Biochemist: The target is a MuDRA-like transposase from Cucumis melo var. makuwa, possibly a single domain: MAHVRMLVRYGGAWDDGRRKYEGGVLKGIVVPKEITHKDLQYELYDLAEVDPTKFDIKIRCIYEIKGEKEAPPFELSNDHDLKFYILSENPLEVPLYYHLSLQATEA

The starting nanobody, numbered sequentially: QVQLQESGGGLVQAGDSLRLSCAASGRTSSLYGMGWFRQAPGKEREFVAGIRLIDGRTHYADFVKGRFTISRDNVKNTVYLQMNSLKPEDTAVYYCAAQARFGRIRHPEGYDYWGQGTQVTVSS

This is the structural model for those sequences.
């Protein structure tokens, strides 16, 4: 079974002026290389100990682009985006950042 | 092609501890995770605790936090559930389960093999 290690960050905030992620938690996870986007989302919900029926999730990373000083965040929205991420040569140098937001089901 | 054997259930008093064991045999090298579920009479089977076998990461239901601990003996392909501070509400049949694919750790549909269960009864 082939696995990949990922660094993930959550619970922090992006600094508007610096476009830097501040605070939060940094964790390592080990998942199969063939993991689906849906199953990755469930793993990330579980890591943050939140109910996936009450929270939405957004997953992003920042690739280095030669000639660009502040590359924009890349959103991992589907299996293709995730496969592209996993096939990169150095996933540990490109952390995943995820944001959990409460759905409007309790208001 | 995987067989699971639970042991360690029984009758105890509130406040007591028990340790459940689940021995896996057969084609165990391909398992992604193992977990414990429980089912009380007239209720749905519910997740108790789970462990990913590649890295040992653990998961717990909210009602268990602080009282139960899942662990693994890497050599024996055995998973344990240490249950402390037992309450009458913990009375149930406890099932061991194993994942042949990388499924949801907290959900029964993520598990492909199931044991026959062991009864845990907690009297007040």
């Amino acid at each position: 079974m082939a696995h990949v290690r990922m660094l993930v960050r959550y619970g922090g905030a992006w600094d508007d002026g610096r476009r830097k992620y501040e605070g939060g938690v940094l964790k390592g996870i080990v998942v199969p290389k063939e993991i689906t986007h849906k199953d990755l989302q469930y793993e990330l919900y579980d890591l943050a100990e939140v109910d996936p029926t009450k929270f939405d999730i957004k997953i992003r990373c920042i690739y280095e682009i030669k000639g660009e000083k502040e590359a924009p965040p890349f959103e991992l929205s589907n299996d293709h985006d995730l496969k592209f991420y996993i096939l990169s040569e150095n996933p540990l140098e490109v952390p995943l950042y995820y944001h959990l937001s409460l759905q409007a089901t309790e208001a | 092609q995987v067989q699971l054997q639970e042991s360690g259930g029984g009758l105890v008093q509130a406040g007591d501890s028990l340790r459940l064991s689940c021995a896996a045999s057969g084609r165990t090298s391909s398992l992604y995770g193992m977990g414990w579920f429980r089912q009380a009479p007239g209720k749905e089977r519910e997740f108790v605790a789970g462990i990913r076998l590649i890295d040992g990461r653990t998961h717990y239901a909210d009602f268990v936090k602080g009282r139960f601990t899942i662990s693994r003996d890497n050599v024996k392909n055995t998973v344990y559930l240490q249950m402390n501070s037992l309450k009458p509400e913990d009375t149930a049949v406890y099932y061991c389960a194993a994942q042949a694919r990388f499924g949801r750790i907290r959900h029964p549909e993520g598990y492909d093999y199931w044991g026959q269960g062991t009864q845990v009864t907690v009297s007040s």

Structural biologist: Every structure and binding outcome here is a computational prediction, not an assay result.

Biochemist: The first trial is D55A/R57L, in the binder's CDR2. D55 rests against target V30, and R57 hydrogen-bonds to the target's G28 backbone. How would you characterise the effect?

Structural biologist: Unfavourable: predicted binding suffers, so the starting design remains the reference. A55 still meets V30 and L57 finds target L47. Binder I105 and R106 gain contacts with target D46 and E49, respectively, but these may not repay the lost hydrogen bond and charges.

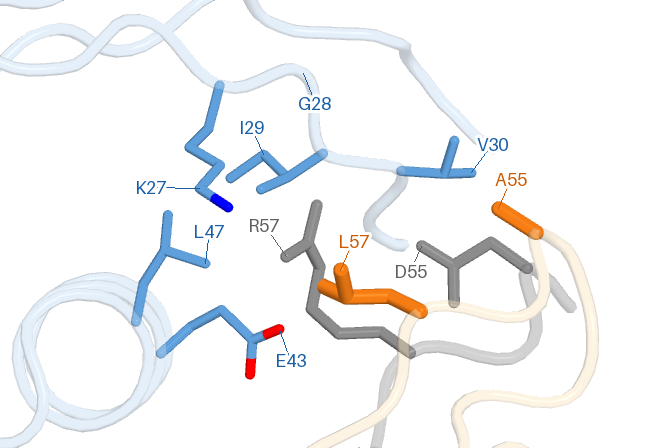
D55A/R57L near target G28, V30 and L47, with old side chains gray, new ones orange and target residues blue. The close-ups each come from a single predicted structure, whose polar contacts are dashed; the discussion ignores those that don't recur across predictions.

Biochemist: In CDR1, S29 grazes target M1, while D55 lies against target V30. Should S29R/D55E be avoided?

Structural biologist: Not necessarily; it looks neutral and isn't carried forward. R29 finds no lasting partner, and E55 keeps the V30 contact, so the interface changes little.

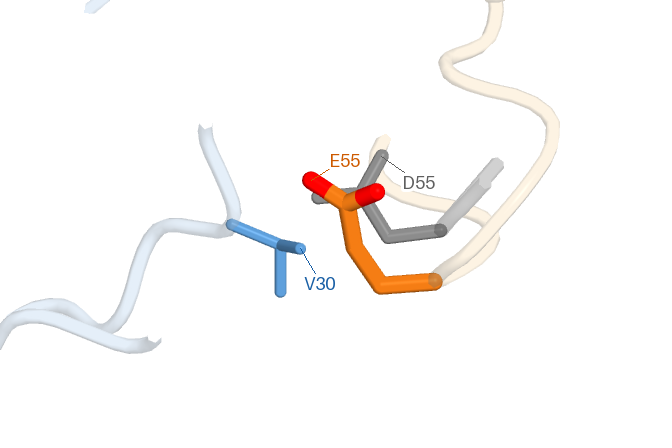
D55E beside target V30.

Biochemist: R52 in CDR2 forms a salt bridge with target E43, and R104 in CDR3 leans on target Y42. Explain what R52D/R104H does.

Structural biologist: It severely impairs predicted binding, leaving no reliable pose. Aspartate would face a like charge at E43, and histidine may cover Y42 less well.

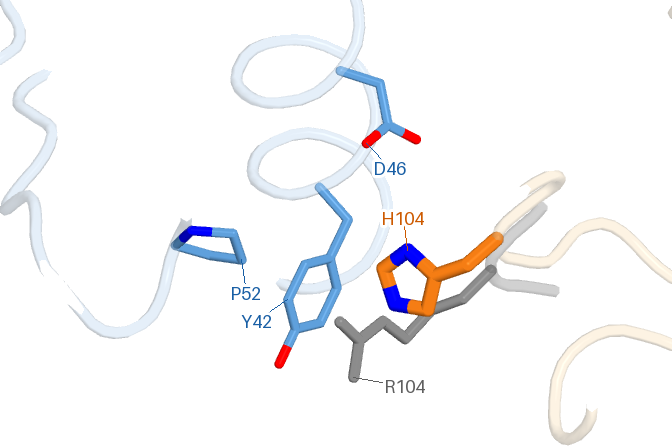
R104H with target Y42, D46 and P52.

Biochemist: What does R52Y/R104S, replacing those same partners of target E43 and Y42, do to affinity?

Structural biologist: It lowers expected affinity sharply, and the binder's placement becomes uncertain. Tyrosine cannot form a salt bridge, and serine is probably too short for Y42.

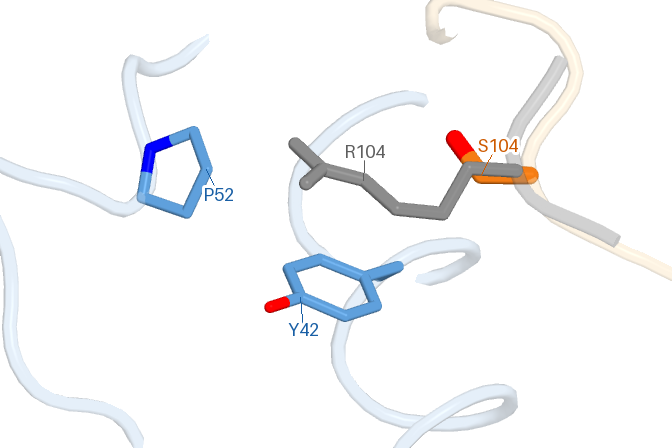
R104S, laid onto the reference pose, near target Y42 and P52.

Biochemist: S29 only brushes target M1, as H59 in CDR2 does target D46. Would S29D/H59R outcompete the reference?

Structural biologist: Plausibly yes: predicted binding improves, and this becomes the reference. R59 lies against D46 and forms a salt bridge, although binder R106 stops packing there. D29 remains peripheral. The new charge pair is the likelier cause, but neither substitution is tested alone.

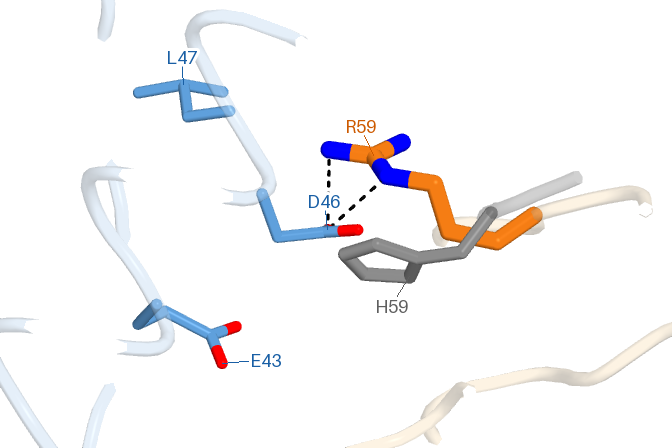
H59R with target E43, D46 and L47.

Biochemist: F102 in CDR3 nestles against target V31, P32, I35 and E43, and R104 against Y42. Can I order F102S/R104L without worrying about losing binding?

Structural biologist: No, binding likely drops steeply, and no convincing pose emerges. Serine would leave a largely hydrophobic patch uncovered, while leucine lacks arginine's reach and charge.

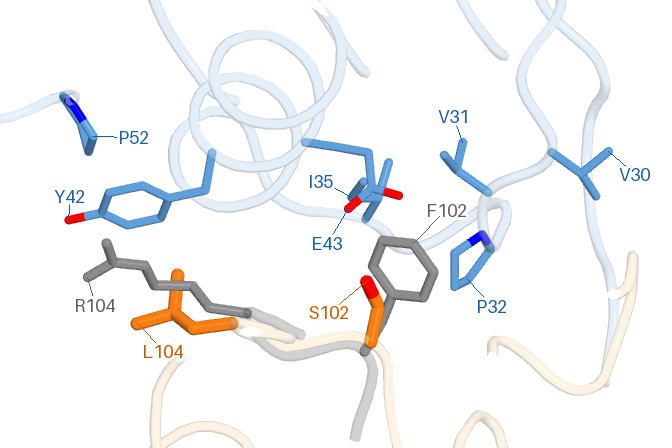
F102S/R104L, laid onto the reference pose, near target V31, P32, I35 and Y42.

Biochemist: L31 in CDR1 skims target M1, and R52 pairs with target E43. Characterise the effect of L31E/R52W.

Structural biologist: Very unfavourable in the prediction, with no dependable placement. Tryptophan cannot balance E43's charge, and the added glutamate may be unwelcome near an acidic surface.

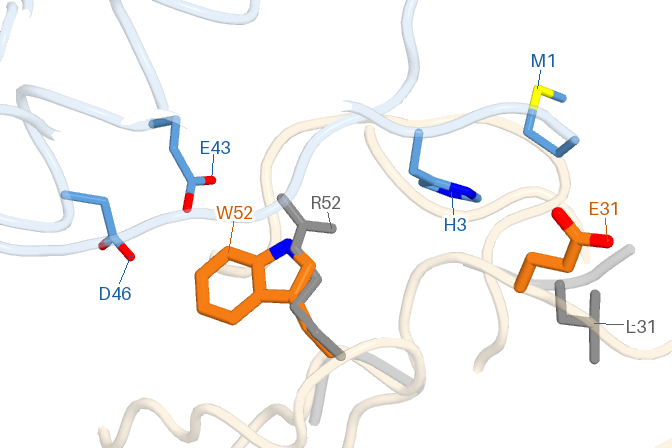
L31E/R52W with target M1, H3, E43 and D46.

Biochemist: Should F102L/R104E be avoided? F102 covers the target's patch around P32 and I35, and R104 its Y42.

Structural biologist: Yes, predicted binding falls heavily, and the pose is unresolved. Leucine is hydrophobic but lacks the broad ring, and glutamate reverses a charge near the target's acidic helix. Either could be responsible.

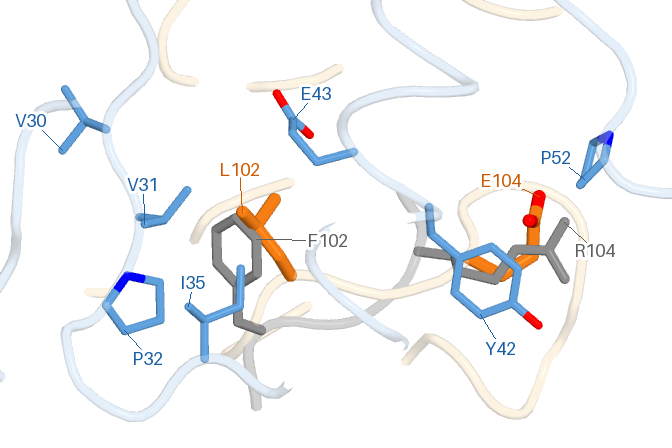
F102L/R104E with target P32, I35, Y42 and E43.

Biochemist: In the current reference, R52 and R57 both form salt bridges with target E43. Explain what R52G/R57L does.

Structural biologist: It greatly weakens modelled binding, and no trustworthy pose remains. E43 would lose both positive partners, and glycine may also loosen CDR2.

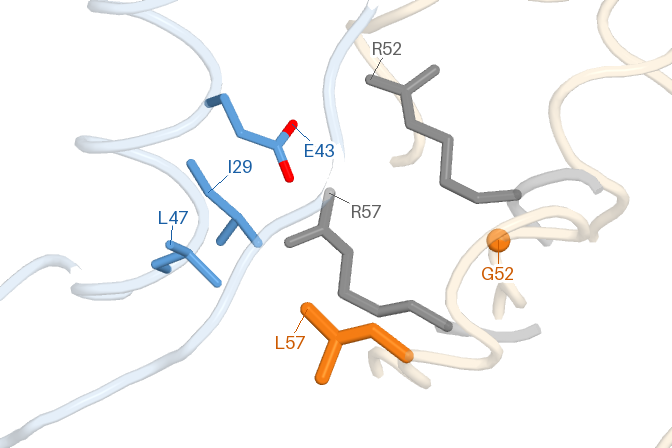
R52G/R57L with target I29, E43 and L47.

Biochemist: R57 pairs with target E43, and F102 sits on the target's hydrophobic patch. What does R57F/F102Q do to affinity?

Structural biologist: It lowers predicted affinity drastically, without a clear pose. One salt bridge becomes impossible, and polar glutamine probably suits that patch poorly.

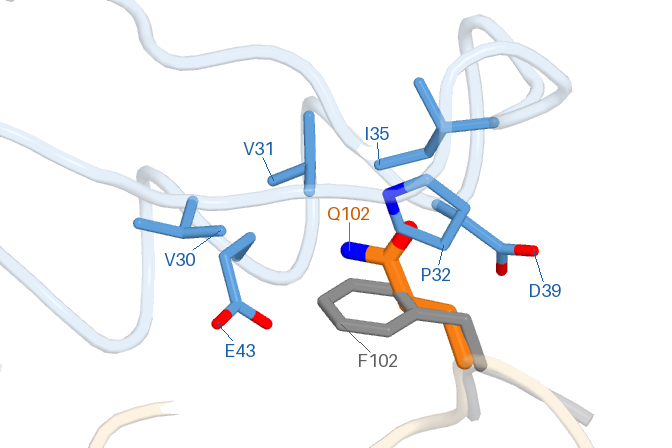
F102Q, laid onto the reference pose, near target V31, P32, I35 and E43.

Biochemist: Would F102L/R104Q, again changing the residues against the target's P32 patch and Y42, outcompete the reference?

Structural biologist: No, it would plausibly lose by a wide margin, and its placement is unclear. Neutral glutamine offers no rescue, so the charge reversal in F102L/R104E is probably not the whole explanation.

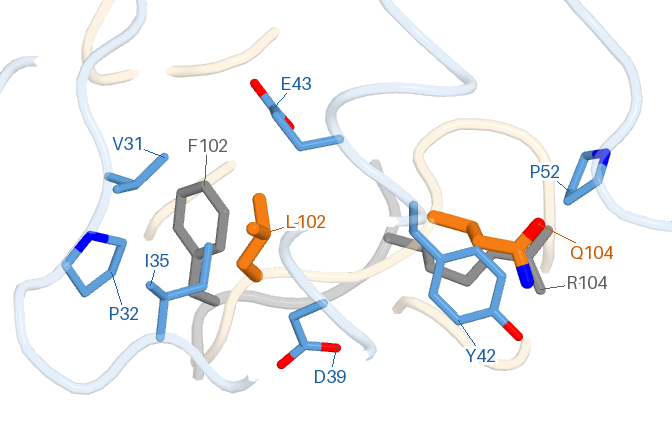
F102L/R104Q with target P32, I35, Y42 and E43.

Biochemist: D55 touches target V30, and R57 pairs with target E43. Can I order D55E/R57L without losing binding?

Structural biologist: Yes, predicted binding improves, making this the reference. E55 stays on V30, L57 has no stable contact, and binder Y32 gains target H3. Binder I54, R59 and F102 stop packing against target V30, D46 and V31, respectively, though R59's salt bridge survives. These contacts don't explain the gain. Both substitutions appeared earlier without benefit, so context seems to matter.

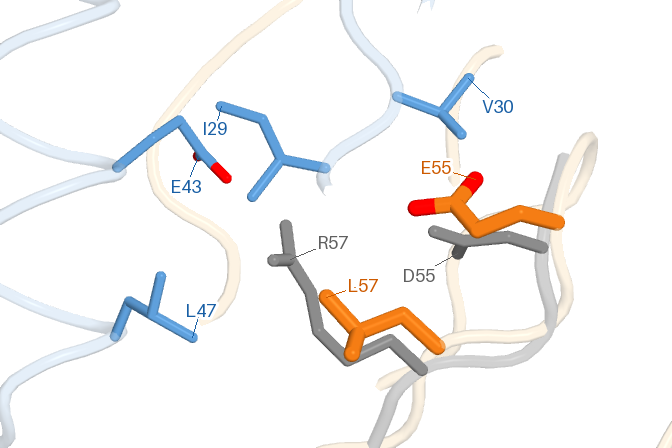
D55E/R57L with target I29, V30, E43 and L47.

Biochemist: Y32 in CDR1 contacts target M1, H3 and P32, while R104 meets Y42. Characterise the effect of Y32F/R104I.

Structural biologist: Strongly unfavourable: predicted binding suffers and no firm pose emerges. Phenylalanine removes only a hydroxyl, so I suspect losing R104 more, though the pair can't be separated.

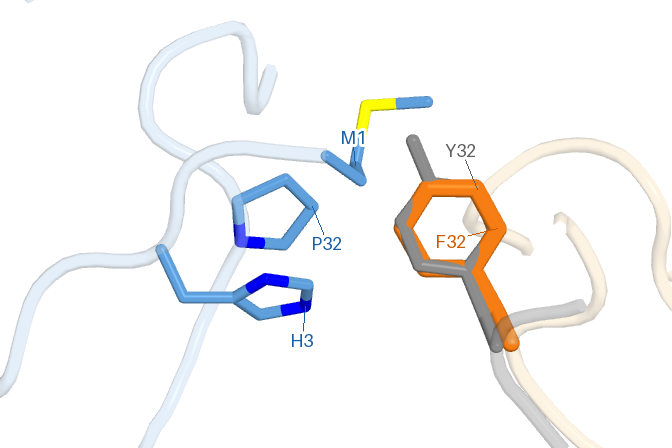
Y32F with target M1, H3 and P32.

Biochemist: I54 in CDR2 rests on target H3, and R59 pairs with target D46. Should I54T/R59S be avoided?

Structural biologist: Yes, expected binding plunges, with no credible pose. Threonine offers H3 less hydrophobic surface, and serine cannot keep the salt bridge; both may contribute.

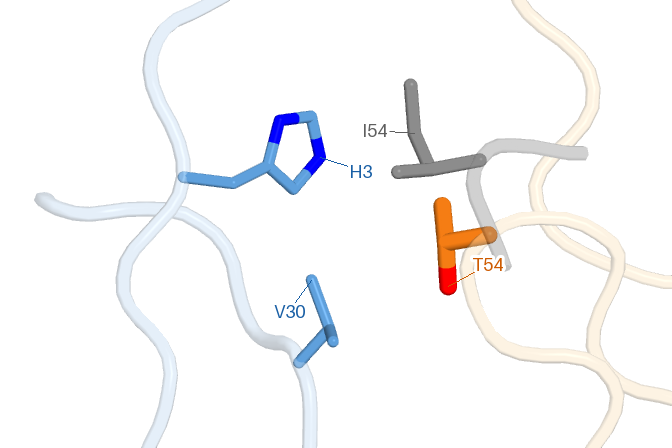
I54T with target H3 and V30.

Biochemist: Explain what R59H/R104S does, given that R59 pairs with target D46 and R104 lies along Y42.

Structural biologist: It badly impairs predicted binding. H59 touches D46, and S104 and the binder's I105 backbone hydrogen-bond to it, while F102 regains target V31. However, R59's and R106's salt bridges to D46 disappear, Y32 leaves target H3, and binder D62 approaches the like-charged target E49. Neutral contacts seem a poor exchange for those charge pairs.

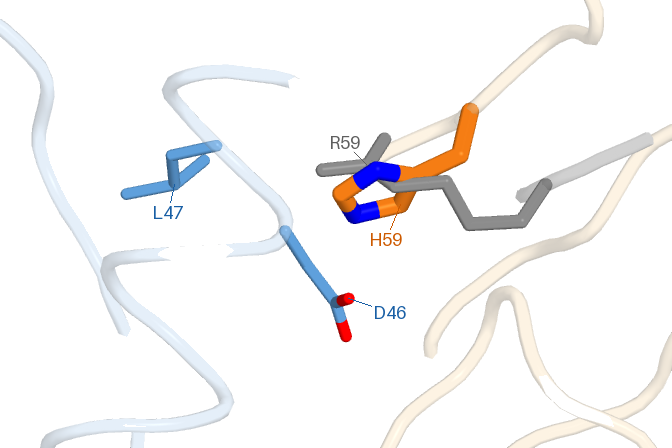
R59H with target D46 and L47.

Biochemist: R52 pairs with target E43, and E55 lies against target V30. What does R52K/E55I do to affinity?

Structural biologist: It lowers predicted affinity greatly, leaving the pose undetermined. Lysine keeps the charge, so arginine's reach and forked hydrogen bonding may matter, although isoleucine could also be responsible.

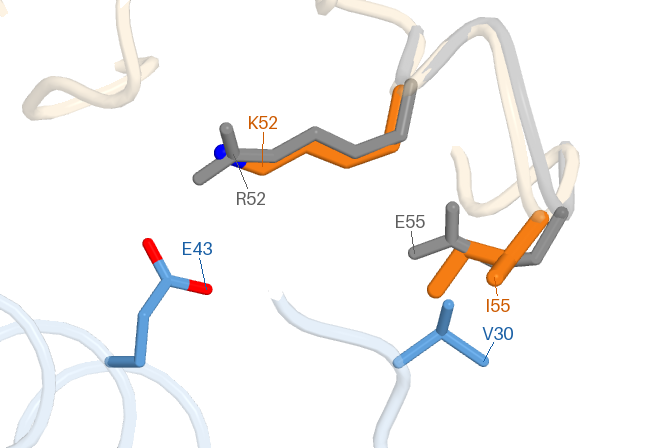
R52K/E55I, laid onto the reference pose, near target V30 and E43.

Biochemist: Which design is best overall?

Structural biologist: The one carrying S29D/D55E/R57L/H59R. Its predicted binding is far better than the starting design's, with moderate confidence in the interface: QVQLQESGGGLVQAGDSLRLSCAASGRTDSLYGMGWFRQAPGKEREFVAGIRLIEGLTRYADFVKGRFTISRDNVKNTVYLQMNSLKPEDTAVYYCAAQARFGRIRHPEGYDYWGQGTQVTVSS

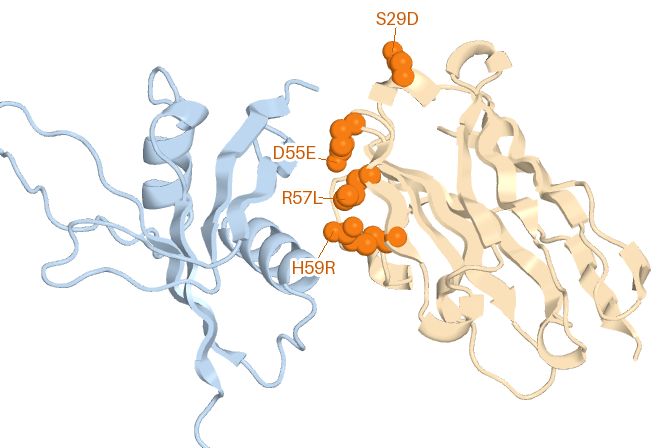
The final complex, target pale blue and binder pale orange, with side chains that differ from the start as orange spheres.

Biochemist: What does this target want from a binder?

Structural biologist: The predictions favor arginines facing its acidic helix: binder R52 for target E43, R59 and R106 for D46, and R104 against Y42. They also favor hydrophobic cover, with binder F102 on target P32, I35 and E43, Y32 on M1, H3 and P32, and I54 on H3. Binder E55 sits against target V30, while position 57 can do without arginine in the final setting.

Avoid replacing R52, F102 or R104, or removing R59's charge. Every such variant fares far worse in the predictions, though each carries two substitutions, so individual blame remains an inference.